# A nanobody against a TfoX/Sxy family protein from Pleionea

The nanobody covered a largely helical surface of a TfoX/Sxy family protein from Pleionea. Small and hydrophobic side chains formed the middle of the patch, with an acidic loop residue on one side and the target's C-terminal tail on the other.

Target sequence: MTKTSTMAPIESLRNLGPKSAQWLAAIDVYTYDDLQKLGPVTAYRLLQSAGYKVSLSLLYAMYGALEDLVWNQLPQTTKDDLIAALNDQPSPFA

Starting nanobody sequence: DVQLQESGGGLVQAGGSLRLSCAASGSLSSFYIVGWWRQAPGKEREFVARITKSGKVYLADSVKGRFTISIDSAENTLALQMNRLKPEDTAVYYCFAASLRTYWGQGTQVTVSS

Structure prediction before any mutation:
Amino acid sequence: MTKTSTMAPIESLRNLGPKSAQWLAAIDVYTYDDLQKLGPVTAYRLLQSAGYKVSLSLLYAMYGALEDLVWNQLPQTTKDDLIAALNDQPSPFA
Amino acid sequence: DVQLQESGGGLVQAGGSLRLSCAASGSLSSFYIVGWWRQAPGKEREFVARITKSGKVYLADSVKGRFTISIDSAENTLALQMNRLKPEDTAVYYCFAASLRTYWGQGTQVTVSS
Repeated sequence: MTKTSTMAPIESLRNLGPKSAQWLAAIDVYTYDDLQKLGPVTAYRLLQSAGYKVSLSLLYAMYGALEDLVWNQLPQTTKDDLIAALNDQPSPFA
Repeated sequence: DVQLQESGGGLVQAGGSLRLSCAASGSLSSFYIVGWWRQAPGKEREFVARITKSGKVYLADSVKGRFTISIDSAENTLALQMNRLKPEDTAVYYCFAASLRTYWGQGTQVTVSS
């Protein structure tokens, strides 16, 4: 486990802020632990089902929040792995 | 594995009401979110309403104050009460339940005449 508290509110996590916290609260994700248990790919898909127009930047931001990494500095291999995981979990609108 | 089936759609005059119902083959309480989307001809699907597992209700701005969403846990059904209907509410309404996957019903047509 990183130094980030499992009960840290979403707003306090790297890459995420008040808007992200509002969106994630709408799918019952309030803390680091909630986001970690769900995973960034599942969170992305639930936000889509909940009516939010989410972007790959948000996917990278959520991953980075859990790993304490800046979202636009993720290695390309990490981005590729996230996209592959996203494709393995079908879009709600496919 | 969950199957969803909508009912209650139909033709109604503007200002009228309809109540949509969605029956589920599995427990609705097992999903992170359940709710409704709609799609008018020639338009993208539009979010209408959802309930989270913790019971939080969210409604799209365009239906706030006119629509109510609820779950009947005993009958394992999701409902959408639609009041003061407008022609722009005309659409196919889809029930959904989302967890690791999102499951959709086949849709029920709502037509609001002016």

Residues were numbered sequentially along each chain, without an antibody numbering scheme. The binder's CDR1 lay against target Leu38, Leu46, Ser49 and Ala50. CDR2 met target Ala26 and Asp28, while CDR3 and nearby framework residues reached from target Ser49 to the tail at Gln89, Pro92 and Phe93. All structures and binding outcomes here were computed predictions, untested by experiment.

## CDR3 and CDR2 on either side of the patch

Round 1 put tyrosine in place of Thr102 in CDR3, and computed binding fell sharply relative to the parent, the best design so far. The threonine had hydrogen-bonded to target Ser49 and rested against Pro92. The variant could not be placed reliably, perhaps because the ring was too large for that space.

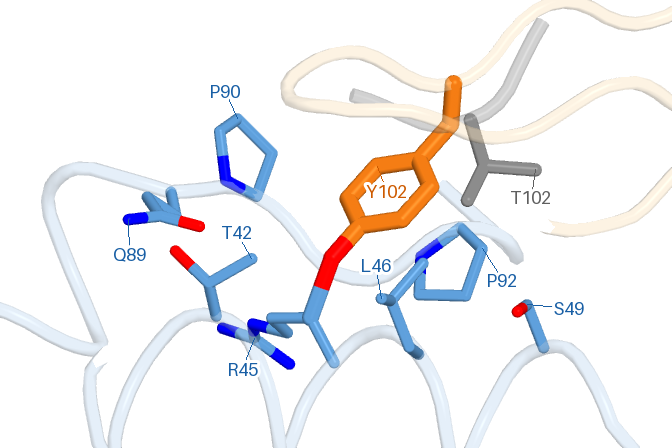
Tyrosine in place of binder Thr102, with the old side chain gray, the new one orange and target residues, including Ser49 and Pro92, blue. Here and below, any dashes link polar atoms that lie close in one sampled model; the discussion ignores those that don't recur across predictions.

In round 2, leucine in place of Tyr58 in CDR2 brought a large predicted loss. The tyrosine had lain against target Ala26, and the variant had no dependable binding position. A flat ring may have covered that small side chain better than a branched one could.

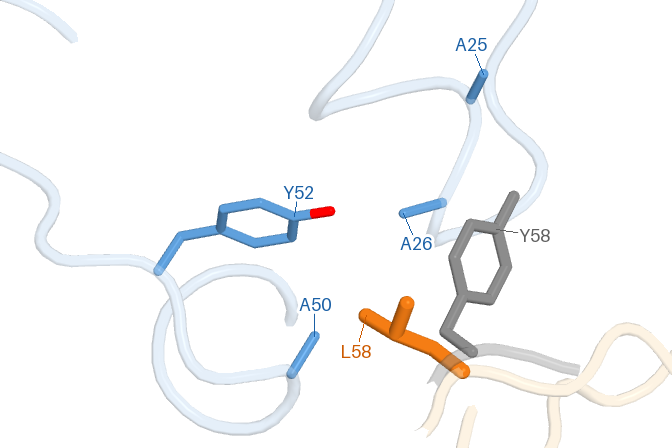
Leucine in place of binder Tyr58, near target Ala25, Ala26, Ala50 and Tyr52.

Arginine in place of Ser99 left computed binding about level in round 3, and the parent was kept. Both side chains at this CDR3 position only grazed target Thr42 and Leu46, so the added charge found no partner. Neighbouring binder Leu100 lost its contact with target Thr42 at no evident cost.

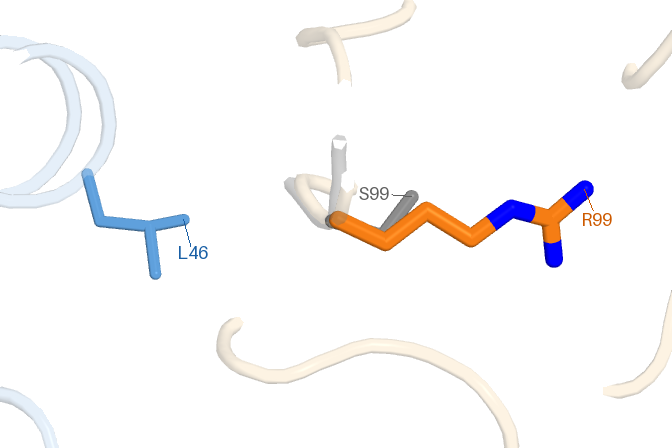
Arginine in place of binder Ser99, beside target Leu46.

## CDR2 at target Asp28

With arginine in place of Thr52, the round 4 design was expected to be a much weaker binder. The threonine had sat against target Asp28 and hydrogen-bonded to it. Despite arginine's complementary charge, no trustworthy complex emerged, suggesting that a short hydroxyl side chain fitted where a long one could not.

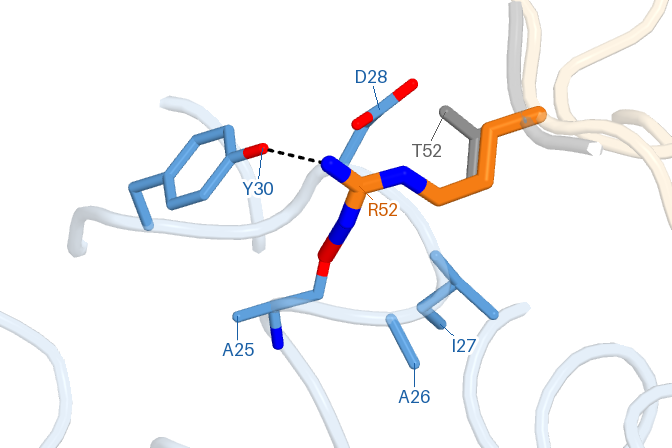
Arginine in place of binder Thr52, with target Ala26, Ile27, Asp28 and Tyr30.

Tyrosine in place of Ser54, in round 5, was predicted to impair binding severely. The serine had hydrogen-bonded to target Asp28 through both backbone and side chain, whereas the variant's placement was uncertain. Tyrosine retained a hydroxyl but probably held it too far out to serve the same purpose.

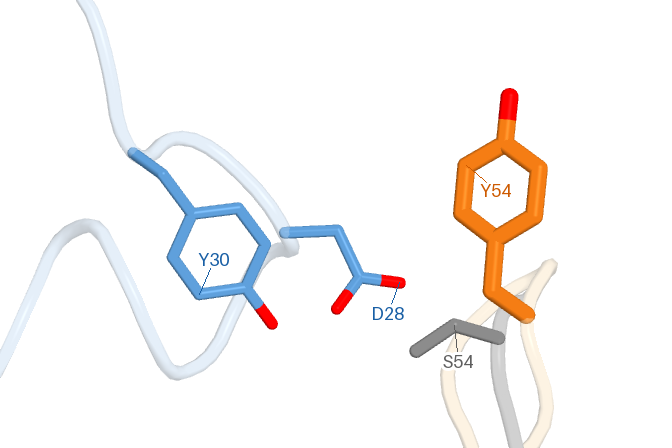
Tyrosine in place of binder Ser54, next to target Asp28 and Tyr30.

## The helical face from target Leu38 to Ala50

Round 6 set leucine in place of Ile33 in CDR1, and computed binding went up. Leucine kept the contacts with target Leu46, Ser49 and Ala50 and also reached Ile27. Moving the branch one carbon farther from the backbone apparently let the same hydrophobic volume fit better. This design became the parent.

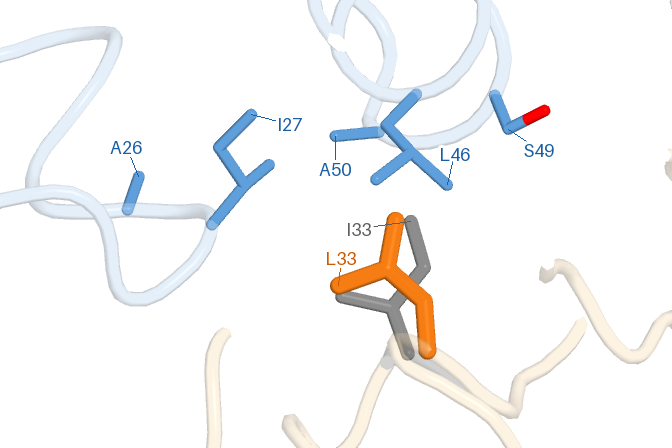
Leucine in place of binder Ile33, among target Ile27, Leu46, Ser49 and Ala50.

Valine in place of Thr102 gave a large predicted loss in round 7. The threonine had touched target Pro92 and hydrogen-bonded to Ser49, and the variant found no reliable orientation. Because valine has nearly the same shape, with a methyl for the hydroxyl, the missing hydrogen bond was the likely cause.

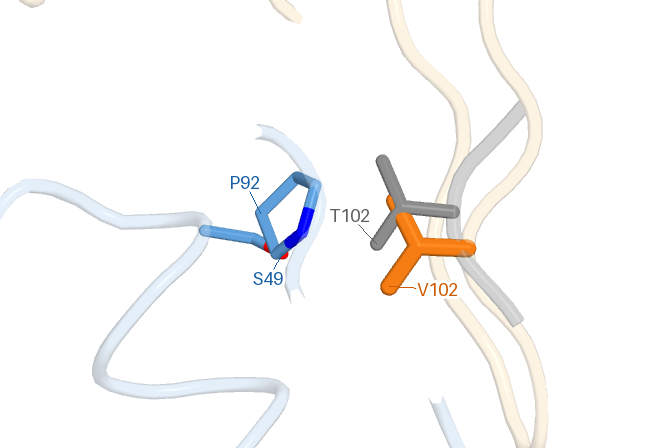
Valine in place of binder Thr102, with target Ser49 and Pro92.

In round 8, phenylalanine in place of Leu33 sent computed binding steeply down. Leucine had nestled among target Ile27, Leu46, Ser49 and Ala50, but the new complex was too uncertain to interpret. The rigid ring probably overfilled a space that accepted the smaller leucine and isoleucine.

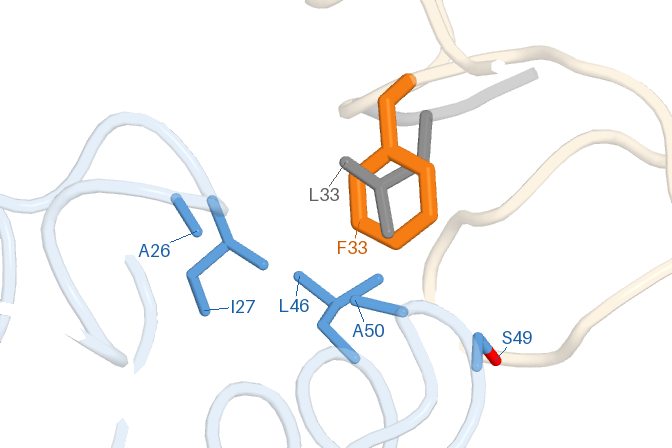
Phenylalanine in place of binder Leu33, among target Ile27, Leu46, Ser49 and Ala50.

Histidine in place of Tyr32 made little difference to predicted binding in round 9 and was not carried forward. At this CDR1 position, the smaller ring leaned on target Leu38 and Leu46 as tyrosine had, suggesting that the phenolic hydroxyl was dispensable.

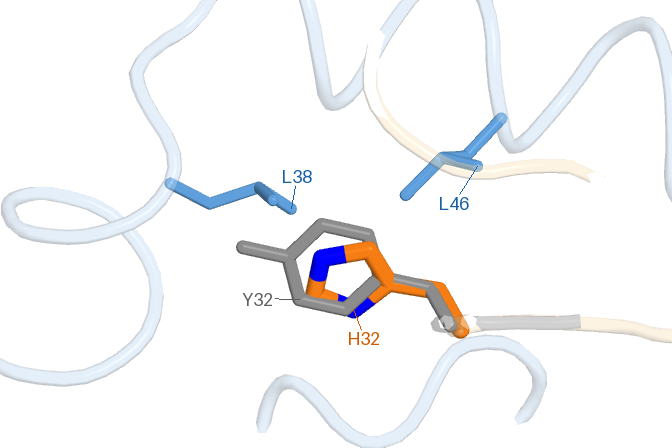
Histidine in place of binder Tyr32, beside target Leu38 and Leu46.

Round 10 tried lysine in place of Tyr32, which was predicted to impair binding greatly. Lysine still met target Leu38 and Leu46, but binder Leu33 lost touch with target Ile27, and binder Tyr58 with target Ala26. A flexible, charged chain may have seated the nanobody on these leucines less well than either ring.

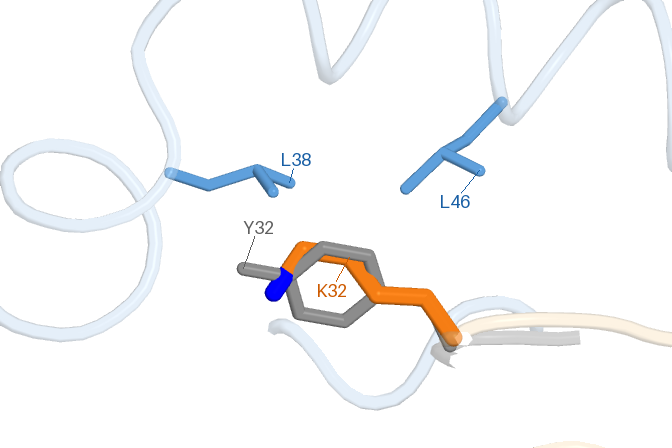
Lysine in place of binder Tyr32, beside target Leu38 and Leu46.

Phenylalanine in place of Thr102, in round 11, was expected to make a far weaker binder. No credible arrangement replaced the threonine's contacts with target Ser49 and Pro92. Like tyrosine and valine, phenylalanine lacked a hydroxyl close to the backbone, the simplest explanation for all three results.

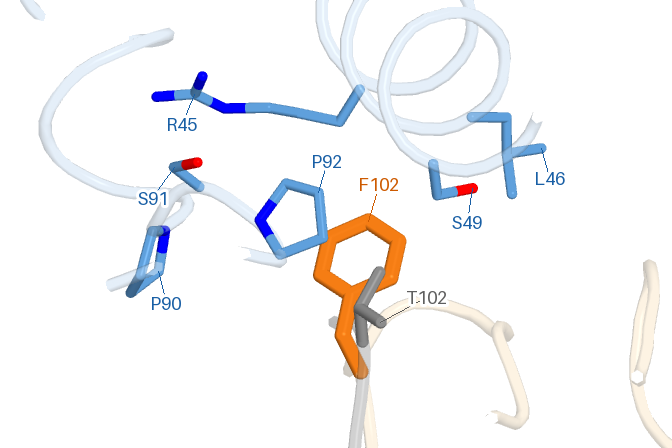
Phenylalanine in place of binder Thr102, near target Arg45, Leu46, Ser49 and Pro92.

## CDR2 across target Ala26, Asp28 and Ala50

Round 12 introduced proline in place of Lys53, for a large predicted loss. In this parent the lysine only brushed target Asp28, as did the proline. However, the backbone hydrogen bonds from binder Ser54 to target Asp28 and from binder Leu100 to target Gln89 disappeared. Proline's constrained backbone may have reshaped the loop and shifted the nanobody.

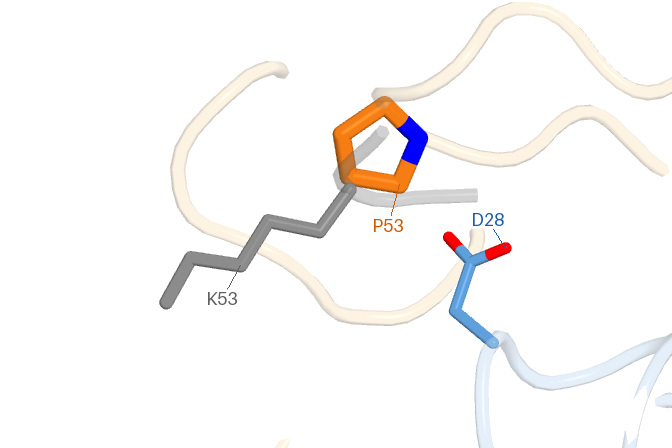
Proline in place of binder Lys53, near target Asp28.

With asparagine in place of Ser54 in round 13, computed binding was essentially unchanged, so the parent stayed. Asparagine preserved the backbone and side-chain hydrogen bonds to target Asp28 and added some packing against it. A compact polar residue seemed sufficient here.

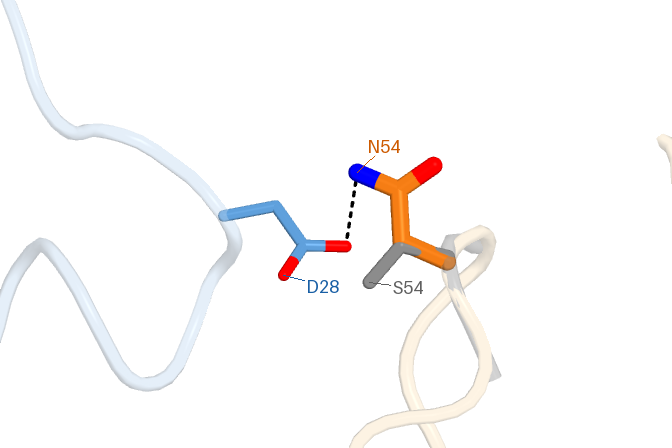
Asparagine in place of binder Ser54, next to target Asp28.

Isoleucine in place of Tyr58 drove computed binding far down in round 14. The tyrosine had covered target Ala26, and the variant could not be positioned with any certainty. As with leucine, hydrophobic character alone appeared to be no substitute for the aromatic side chain.

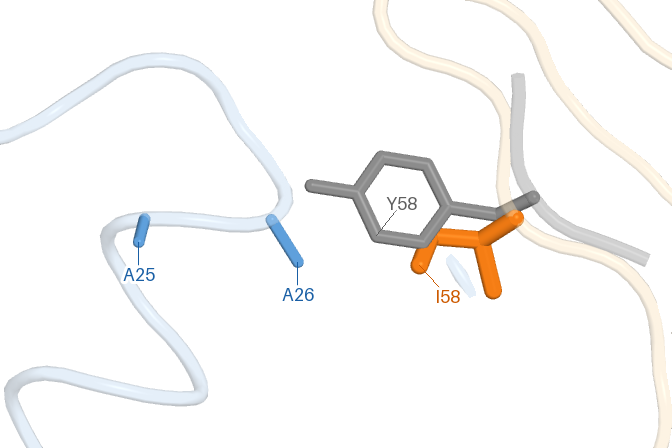
Isoleucine in place of binder Tyr58, with target Ala25 and Ala26.

In round 15, proline in place of Arg50 was predicted to impair binding heavily. The arginine had lain against target Ala50 and hydrogen-bonded to its backbone. The variant yielded no reliable complex; proline could not donate that bond and may also have distorted the strand leading into the loop.

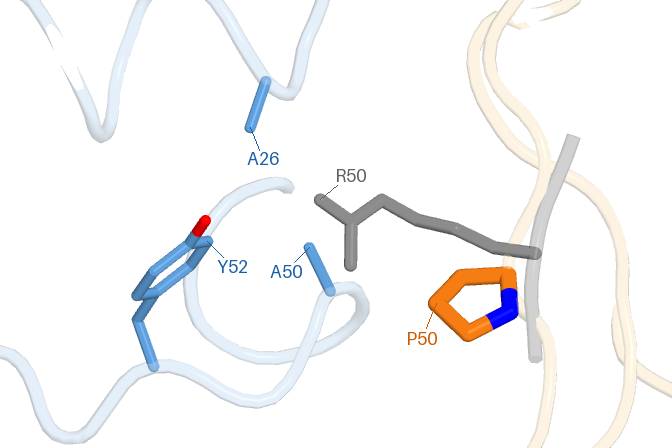
Proline in place of binder Arg50, overlaid on the parent's pose, with target Ala26, Ala50 and Tyr52.

Glutamine in place of Tyr58 produced a large predicted loss in round 16. It traded the contact with target Ala26 for a hydrogen bond to target Tyr52. Binder Arg50 now touched target Ala26 but lost its bond to the backbone of Ala50, and binder Leu100 lost its bond to target Gln89. The new polar contact apparently could not repay that rearrangement.

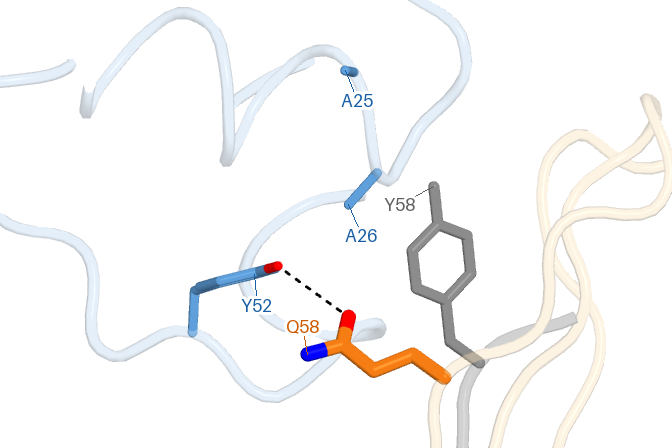
Glutamine in place of binder Tyr58, near target Ala25, Ala26 and Tyr52.

## CDR3 between the helix and the tail

Round 17 placed methionine in place of Ala98, and the design was expected to be a much weaker binder. The alanine had made only glancing contact with target Leu46 and Ser49. The variant's binding position was unresolved, possibly because there was no room for a longer side chain.

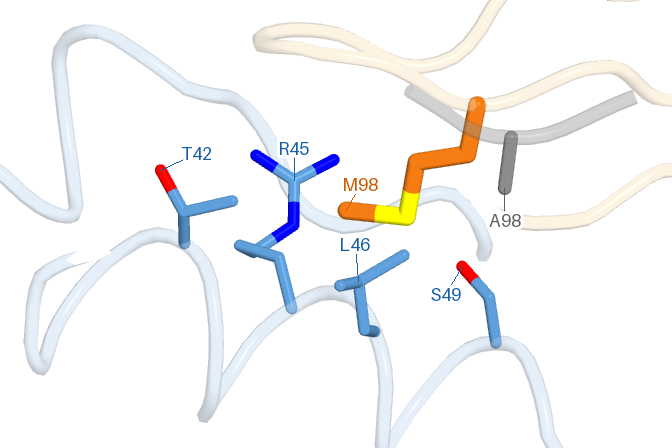
Methionine in place of binder Ala98, with target Thr42, Arg45, Leu46 and Ser49.

Glutamate in place of Leu100 gave a predicted gain in round 18 and was kept. Both residues hydrogen-bonded to target Gln89 through the backbone, so the contacts did not explain the gain. Leucine made no packing contact with the target in this parent, and a charged side chain may have better suited an exposed position.

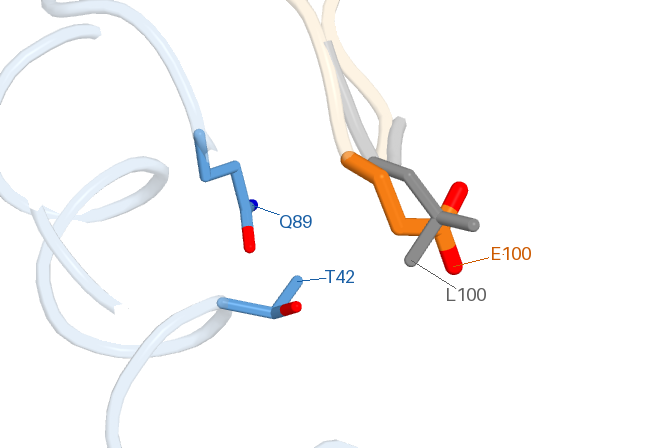
Glutamate in place of binder Leu100, near target Thr42 and Gln89.

## The whole interface

The best design carried leucine in place of Ile33 and glutamate in place of Leu100, and was expected to be a much stronger binder than the starting nanobody.

Final sequence: DVQLQESGGGLVQAGGSLRLSCAASGSLSSFYLVGWWRQAPGKEREFVARITKSGKVYLADSVKGRFTISIDSAENTLALQMNRLKPEDTAVYYCFAASERTYWGQGTQVTVSS

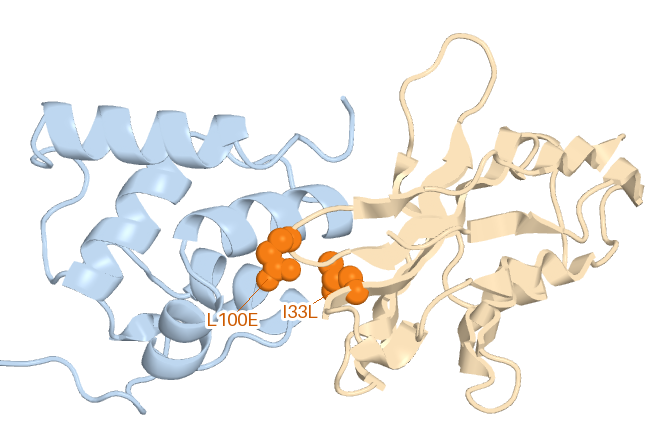
The final complex, with the target pale blue, the binder pale orange and the side chains of binder Leu33 and Glu100 as orange spheres.

On the target's helical face, the predictions favored a medium-sized aliphatic side chain at binder position 33, with leucine the best tried, and a ring at position 32. Binder Trp37, Phe47, Phe96 and Trp104, never mutated, supplied aromatic cover from target Ser49, Ala50 and Gly51 to Pro92 and Phe93.

Around that core, the predictions favored closely fitted hydrogen bonds: binder Thr102 to target Ser49, binder Arg50 to the backbone of target Ala50, and binder Thr52 plus serine or asparagine at position 54 to target Asp28. Glutamate was preferred to leucine at binder position 100, whose backbone held target Gln89. Tyrosine was preferred to every replacement at binder position 58, although its contact with target Ala26 was not evident in the final complex.

The changes to avoid, according to the predictions, were bulky side chains at binder positions 33, 52, 54, 98 and 102, removal of the Thr102 hydroxyl, loss of the ring at 32 or 58, and proline at 50 or 53.